Researcher: The target is ferredoxin, with this sequence: MAKKENKVEKNVPGAYYVDSECIACGMCHEIAPDYFKLDDEGGTAYVAKQPDTDDAKNSCAEAMKSCPVEAIGDDGA

The starting binder is an antibody Fv: VH: QVQLQESGPGLVKPSQTLSLTCSFSGFSLSTSYHSEGWIRQPSGKGLEWLAHIYYRGIKNYNPSLKSRLTISKDTSKNQVSLKITSVTAADTAVYFCAHGGNRYNAIDYWGQGTLVTVSS VL: DIQMTQSTSSLSASVGDRVTITCRASQSIYKFLNWYQQKPGKAVKLLIYYADKLQSGVPSRFSGSGSGTDYTLTISSLQQEDFATYFCQQFRYRPWTFGQGTKLEIK

Co-folded model of the target and the binder:
Amino acid sequence: MAKKENKVEKNVPGAYYVDSECIACGMCHEIAPDYFKLDDEGGTAYVAKQPDTDDAKNSCAEAMKSCPVEAIGDDGA
Amino acid sequence: QVQLQESGPGLVKPSQTLSLTCSFSGFSLSTSYHSEGWIRQPSGKGLEWLAHIYYRGIKNYNPSLKSRLTISKDTSKNQVSLKITSVTAADTAVYFCAHGGNRYNAIDYWGQGTLVTVSS
Amino acid sequence: DIQMTQSTSSLSASVGDRVTITCRASQSIYKFLNWYQQKPGKAVKLLIYYADKLQSGVPSRFSGSGSGTDYTLTISSLQQEDFATYFCQQFRYRPWTFGQGTKLEIK
Repeated sequence: MAKKENKVEKNVPGAYYVDSECIACGMCHEIAPDYFKLDDEGGTAYVAKQPDTDDAKNSCAEAMKSCPVEAIGDDGA
Repeated sequence: QVQLQESGPGLVKPSQTLSLTCSFSGFSLSTSYHSEGWIRQPSGKGLEWLAHIYYRGIKNYNPSLKSRLTISKDTSKNQVSLKITSVTAADTAVYFCAHGGNRYNAIDYWGQGTLVTVSS
Repeated sequence: DIQMTQSTSSLSASVGDRVTITCRASQSIYKFLNWYQQKPGKAVKLLIYYADKLQSGVPSRFSGSGSGTDYTLTISSLQQEDFATYFCQQFRYRPWTFGQGTKLEIK
């Protein structure tokens, strides 16, 4: 379960965030490439853009559900 | 070169706890960006994923077995272990330990497997 | 759970043949699929990850393709050492599940 107090710094503000338990597996980027990016220097993914359409929201929710370590949360606002 | 060696009891009686250990050489479990796990193969059947442990310590279990499984890691001994409680004949299988990097959840290295038979 | 089906359990072919092994998922898996080779007495070997990426040290005669629910492993020119069982594994949703395998026999 992702914790908003552990958000990585590169997340843009909004509901979705990546926390520090992320292992940089790349799945969220493959599912929602405009919204989740990999930070090679920081060793995690991060949210680069918040979803604003139903399709984008569905993709981000799918990325969250697919995360193997549950490091993506939606309670960040 | 990374090598994995499973160690297990061979024979376990029903209702007992099955304990397995995987010993690693050529790789240190105290490093980052890796995962270890266990997969089993009953005779004449397909492979079944059991559990994984990630370098940060997060554990994932197959939901159908979750209440009976415990995966753990001992970095000082360079070992990963699995316990399965309350075993039945359905737990008879070859058990493989697994190791990989964290990208794409690929299993780069497998052990050769150890047979565990559950029999009265 | 996502069910992985390899419709062919056994396949016979000759050295030099082009061989295709298929894997179908019960729902879309976004190319989150790996291919493995299992030989008796040997450790299982990763061949292809993320549907179409060749693992380091694997001969270029191996390739993967597919999207959605349908994926293939291709051996462009079969060699004697390719006698093995091949299976796919999805990693989109836990539990991660495997196909039952395709045993490749060389005539």

Where do they meet?

Modeller: The site takes in target residues S20 to M27, mostly loop, the helical H29 to I31, and L38 and G43 in strands. It continues through target E62, K65 and S66 in a helix into the C67 to E70 loop. Binder residues are always labelled heavy or light, and are numbered sequentially along each chain. All the structures and binding outcomes here are computed, not measured.

Researcher: The first mutant pairs heavy I58L in CDR-H2 with light Y30F in CDR-L1. The isoleucine rests against target E21 and V69, the tyrosine against target I31. Is the pair predicted to be tolerated without loss of affinity?

Modeller: Yes, predicted affinity is about unchanged, and the start remains the running best. The leucine keeps only target V69, while the phenylalanine leaves target I31 and grazes E62. These conservative changes seem to give up little that matters.

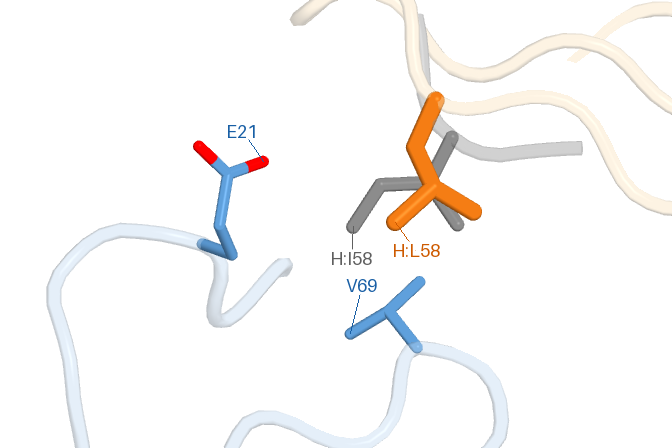
Heavy I58L beside target E21 and V69, with the old side chain gray, the new one orange and target residues blue. These views use one predicted model apiece and draw its polar contacts as dashes; the discussion ignores those that don't recur across predictions.

Researcher: Heavy Y33 in CDR-H1 lies against target G43. Is heavy Y33F expected to enhance or reduce affinity?

Modeller: It is expected to do neither, and is not kept. Phenylalanine meets target G43 too, suggesting that the hydroxyl is dispensable.

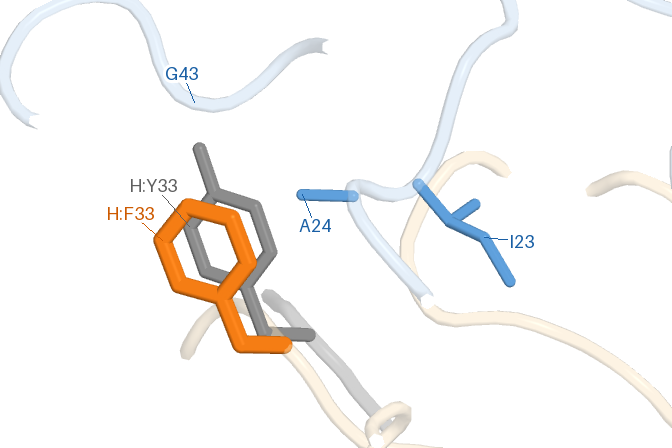
Heavy Y33F with target I23, A24 and G43.

Researcher: Light F32 in CDR-L1 covers target M27, E30 and I31. Light Y50 in CDR-L2 leans on target E30 and hydrogen-bonds to it. Will light F32N with light Y50L let the modelled binder engage more strongly?

Modeller: No, less strongly by prediction, so both are dropped. The mutant cannot be placed reliably, leaving its contacts unknown. Losing aromatic cover over the target helix and a hydrogen-bond donor could explain the result, but neither change is isolated.

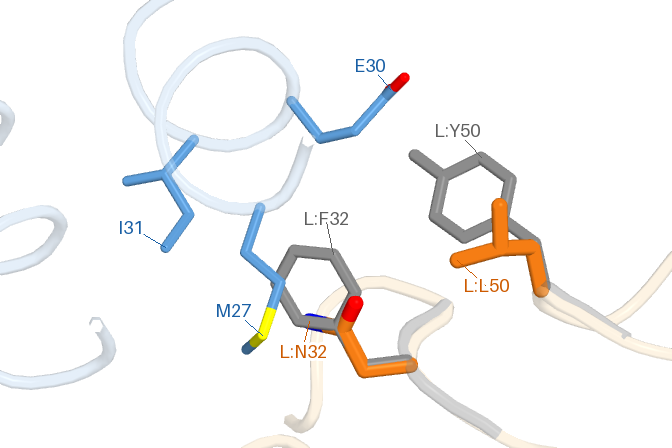
Light F32N and Y50L, laid onto the earlier design's pose, with target M27, E30 and I31.

Researcher: Heavy S32 in CDR-H1 has no lasting target contact, and heavy N105 in CDR-H3 brushes target M27 and P68. Is the mutant with heavy S32R and N105Q predicted to bind worse than the running best?

Modeller: No, it is predicted to be better, and both changes carry forward. The arginine also lacks a steady contact, while the glutamine lightly reaches target I23, C25, M27 and P68. Heavy Y55 comes off target I23, and heavy R56 no longer presses on target E21. Glutamine's extra reach may help, but such faint contacts do not clearly explain the gain.

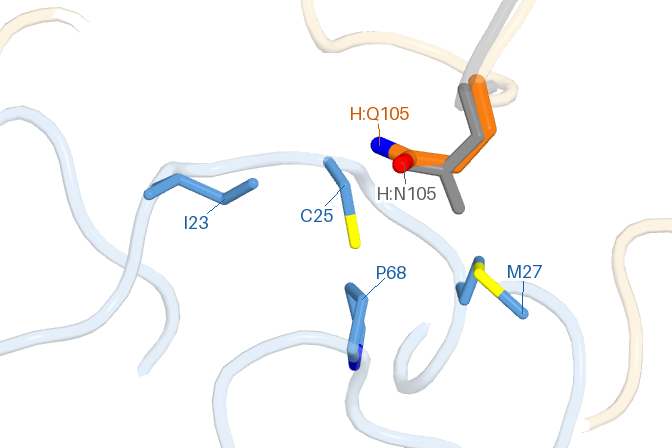
Heavy N105Q with target I23, C25, M27 and P68.

Researcher: Heavy T31 makes no consistent contact. Light Y93 in CDR-L3 hydrogen-bonds to target E62 and sits against K65 and S66. Are heavy T31S and light Y93L tolerated without loss of predicted affinity?

Modeller: Yes, and predicted affinity even improves, making this the running best. The leucine retains only target K65, and heavy N102 loses a hydrogen bond to the target I23 backbone. Leucine may suit the hydrocarbon stem of that lysine, though the contacts alone do not account for the improvement, and either change could be responsible.

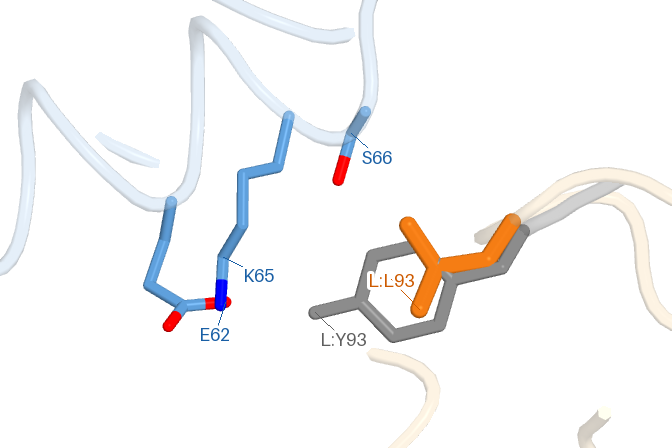
Light Y93L with target E62, K65 and S66.

Researcher: Heavy R56 in CDR-H2 now just skims target S20 and E21, while light F32 still covers target M27, E30 and I31. Is heavy R56S with light F32R expected to enhance or reduce affinity?

Modeller: It is expected to reduce it greatly, so the running best stands. No dependable pose emerges. A charged arginine probably fits poorly against the target's methionine and isoleucine, even with a glutamate nearby, although the serine may share the blame.

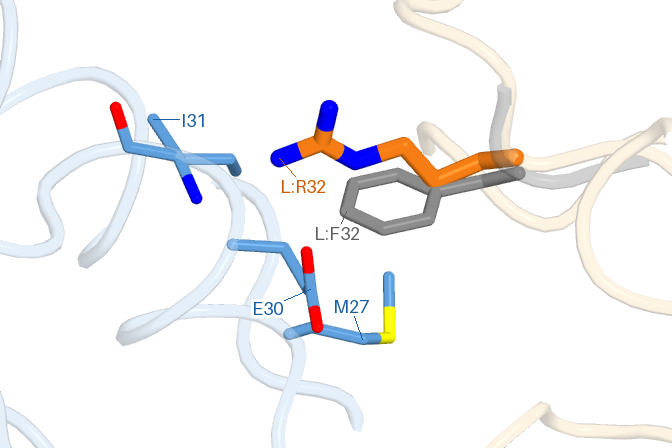
Light F32R, laid onto the earlier design's pose, with target M27, E30 and I31.

Researcher: Heavy Y55 in CDR-H2 currently has no stable hold on the target. Will heavy Y55W make the predicted engagement stronger?

Modeller: No, the modelled binder engages about as strongly, and tyrosine stays. Tryptophan lies against target I23 and hydrogen-bonds to its backbone. Heavy Y33 gains contact with target D40 and G43, and heavy R56 with target E21, but heavy Y104 loses its backbone-to-backbone hydrogen bond with target C25. The gains and the loss may cancel.

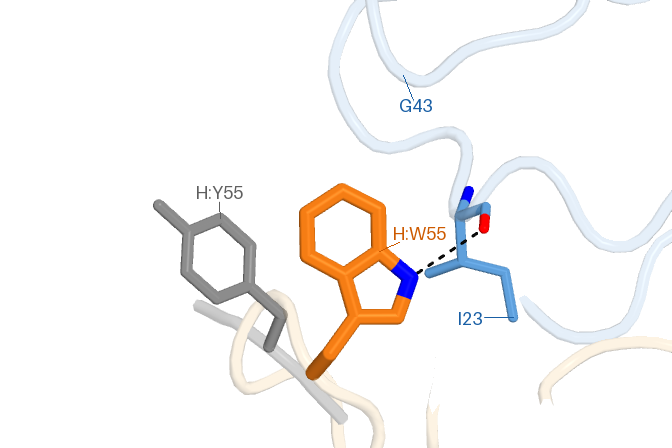
Heavy Y55W with target I23 and G43.

Researcher: Light F91 in CDR-L3 presses against target M27. Is the light F91P mutant predicted to bind worse than the running best?

Modeller: No, its predicted binding is better, and it becomes the running best. Proline only grazes target M27, and light R94 loses its hydrogen bond to the target P68 backbone. However, heavy Y55 and R56 settle against target I23, and heavy R56 hydrogen-bonds to the target C22 backbone. The smaller, more rigid residue may let the Fv sit more favorably against that target loop.

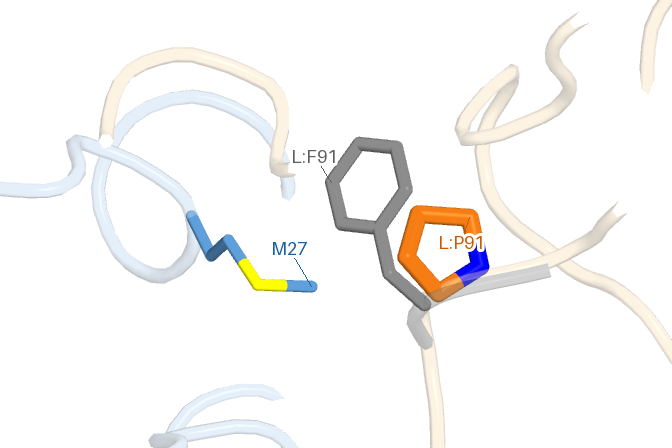
Light F91P with target M27.

Researcher: So heavy R56 now lies along target E21 and I23 and bonds to the C22 backbone. Is heavy R56N tolerated without loss of computed affinity?

Modeller: Yes, computed affinity is essentially unchanged, though arginine is retained. Asparagine hydrogen-bonds to the target E21 backbone instead, and heavy Q105 gains packing against target C25. A shorter polar side chain can apparently serve this stretch of backbone too.

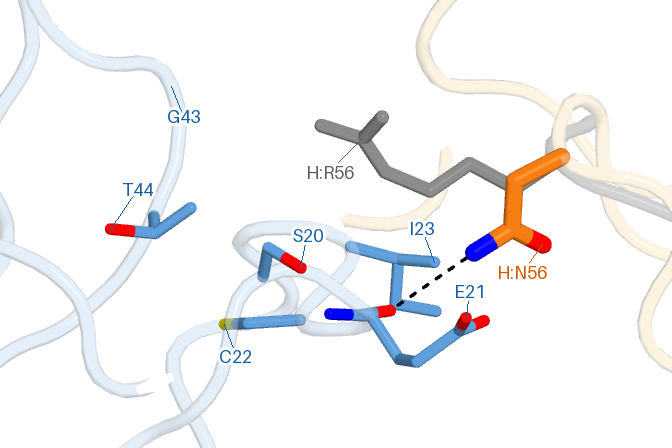
Heavy R56N with target S20, E21, C22, I23, G43 and T44.

Researcher: Heavy I58 touches target V69, and heavy G100 in CDR-H3 has no regular target partner. Is heavy I58A with heavy G100I expected to enhance or reduce affinity?

Modeller: It is expected to enhance it, and both changes join the running best. Alanine still reaches target V69, so that contact needs little bulk. The new isoleucine makes no steady contact, but nearby heavy N102 gains a hydrogen bond to the target A24 backbone. Replacing a flexible glycine might steady CDR-H3, though the two effects cannot be separated.

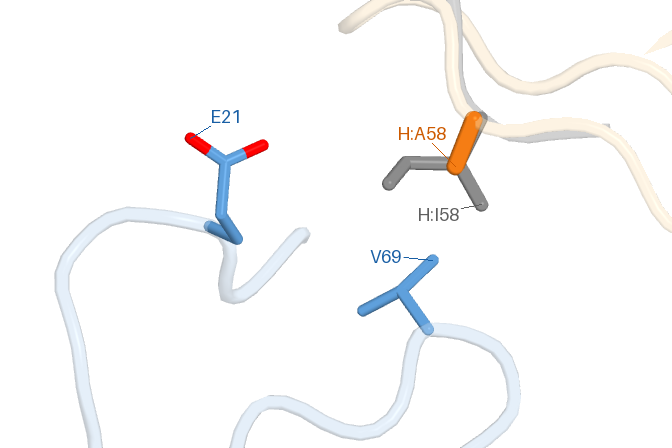
Heavy I58A with target E21 and V69.

Researcher: Light Y30 rests on target I31 and E62, and light F32 on target M27, E30 and I31. Will light Y30N with light F32I let the modelled binder engage more strongly?

Modeller: No, it is predicted to engage far less strongly, and neither change is kept. Its placement is too uncertain to read contacts from. Isoleucine is still hydrophobic, so this helical patch may need the broad face of a ring, but both rings go together and either loss could dominate.

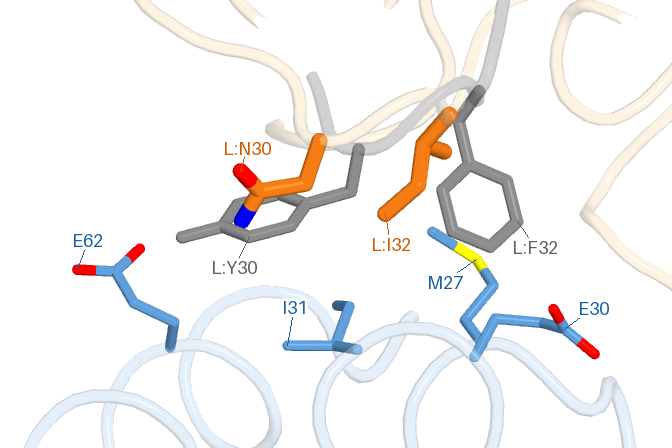
Light F32I and Y30N with target M27, E30, I31 and E62.

Researcher: Heavy R56 still contacts target E21 and I23 and bonds to the C22 backbone. Is the heavy R56W mutant predicted to bind worse than the running best?

Modeller: Yes, far worse in the prediction, so arginine stays. Tryptophan lies against target I23 and V69 without the backbone bond. Heavy Y54 and Y55 lose their hold on target I23, while heavy N102 picks up contact there and heavy R103 gains target C25. Since asparagine is tolerated, the likely problem is a bulky ring displacing its neighbors, more than the lost charge.

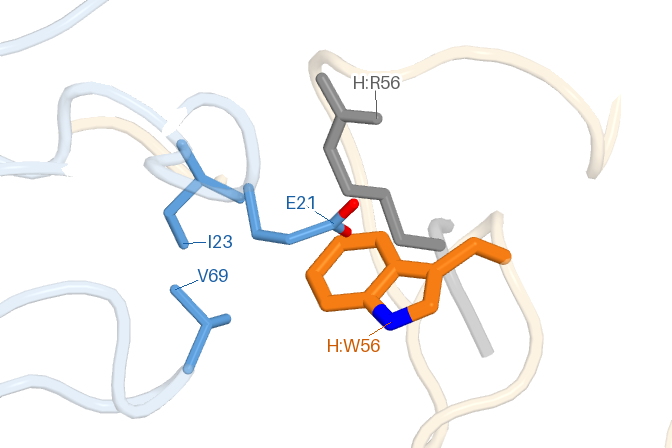
Heavy R56W, with the old binder laid onto the new pose, beside target E21, I23 and V69.

Researcher: Light Y30 contacts target I31 and E62, and light P91 brushes target M27. Are light Y30R and P91F tolerated without loss of predicted affinity?

Modeller: No, predicted affinity falls, and the running best holds. Arginine keeps both contacts, adding a hydrogen bond to the target I31 backbone and a salt bridge with target E62. Phenylalanine again presses on target M27. Among other shifts, heavy N102 loses packing against target C25, and heavy Q105 against target M27. Undoing the helpful proline is a plausible cause, so the arginine cannot be judged alone.

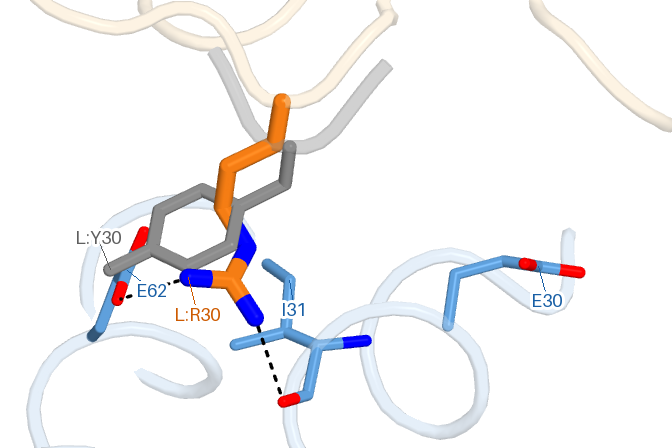
Light Y30R with target E30, I31 and E62.

Researcher: Heavy Y33 lightly touches target I23, A24 and G43, as light P91 does target M27. Is heavy Y33E with light P91F expected to enhance or reduce affinity?

Modeller: It is expected to reduce it, and both are set aside. Glutamate finds no steady partner, while phenylalanine returns to target M27. Some contacts form, including heavy R56 with the target S20 backbone, but heavy Y54 leaves target P68 and heavy Y55 loses its bond to the target I23 backbone. Losing the proline may again contribute, as might adding negative charge near an acidic target.

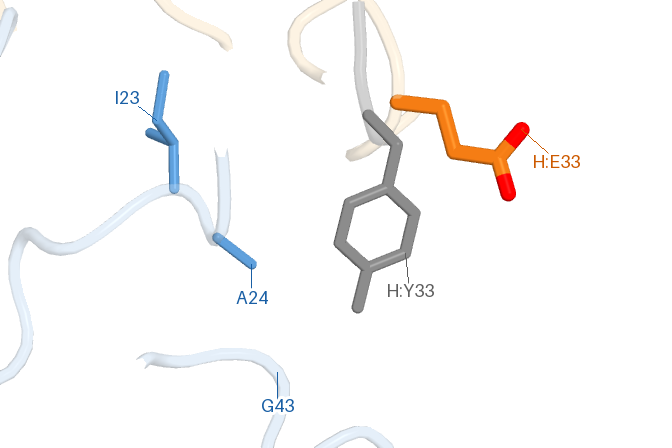
Heavy Y33E with target I23, A24 and G43.

Researcher: Take heavy Y33T with light Y30F. The heavy tyrosine skims target I23, A24 and G43, and the light one rests on target I31 and E62. Will the pair make predicted engagement stronger?

Modeller: No, it is predicted to be weaker, and neither is adopted. Threonine has no lasting contact, and phenylalanine keeps only target I31. CDR-H3 gains contacts, but heavy Y55 and R56 lose their bonds to the backbone of target I23 and C22. Light Y30F is tolerated in its earlier pairing, as is heavy Y33F alone, so the heavy-chain ring may help support CDR-H2. The differing backgrounds make that tentative.

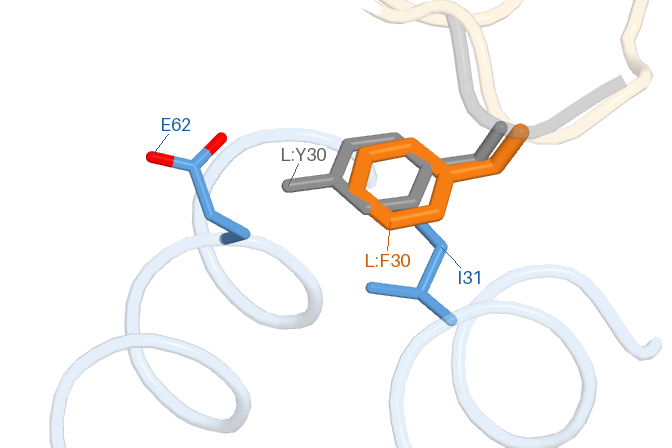
Light Y30F with target I31 and E62.

Researcher: Which design is best overall?

Modeller: The one carrying heavy T31S, S32R, I58A, G100I and N105Q with light F91P and Y93L. It is predicted to bind far better than the start, with a confidently modelled interface.

Its sequence is: VH: QVQLQESGPGLVKPSQTLSLTCSFSGFSLSSRYHSEGWIRQPSGKGLEWLAHIYYRGAKNYNPSLKSRLTISKDTSKNQVSLKITSVTAADTAVYFCAHIGNRYQAIDYWGQGTLVTVSS VL: DIQMTQSTSSLSASVGDRVTITCRASQSIYKFLNWYQQKPGKAVKLLIYYADKLQSGVPSRFSGSGSGTDYTLTISSLQQEDFATYFCQQPRLRPWTFGQGTKLEIK

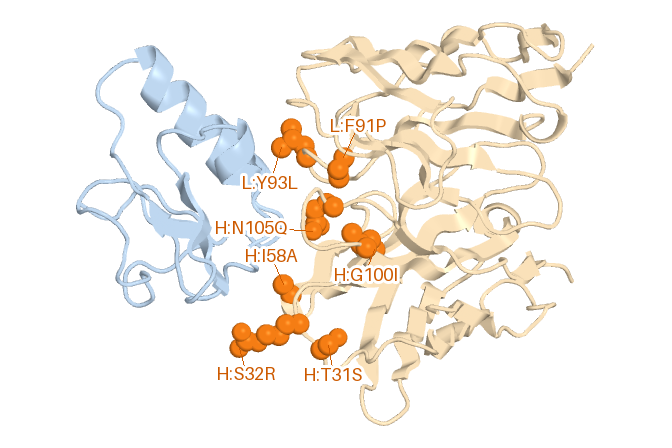
The whole final complex, with the target pale blue, the binder pale orange and side chains that differ from the start as orange spheres.

Researcher: What does this target want from a binder?

Modeller: The predictions favor aromatic cover over target M27, E30 and I31, supplied by light Y30, F32 and Y50 and heavy Y104. Around it, heavy R103, light R92 and light R94 form salt bridges with target E30, E62 and E70 respectively, although no mutant tests those arginines.

Along the target loops, they favor heavy Y54 and Y55 against target I23, and hydrogen bonds to the target backbone from heavy Y55, R56, N60 and N102. Heavy position 56 does well with a polar donor, either arginine or asparagine, and heavy position 33 with a ring. Proline at light 91 is the only predicted gain traced to a single change. Heavy A58, I100 and Q105 and light L93 are favored as members of pairs.

The predictions argue against tryptophan at heavy 56 and against reversing the light 91 proline. Every mutant that replaces light F32 or removes the ring at heavy 33 also fares worse, always alongside another change, so keeping those rings is the safer choice.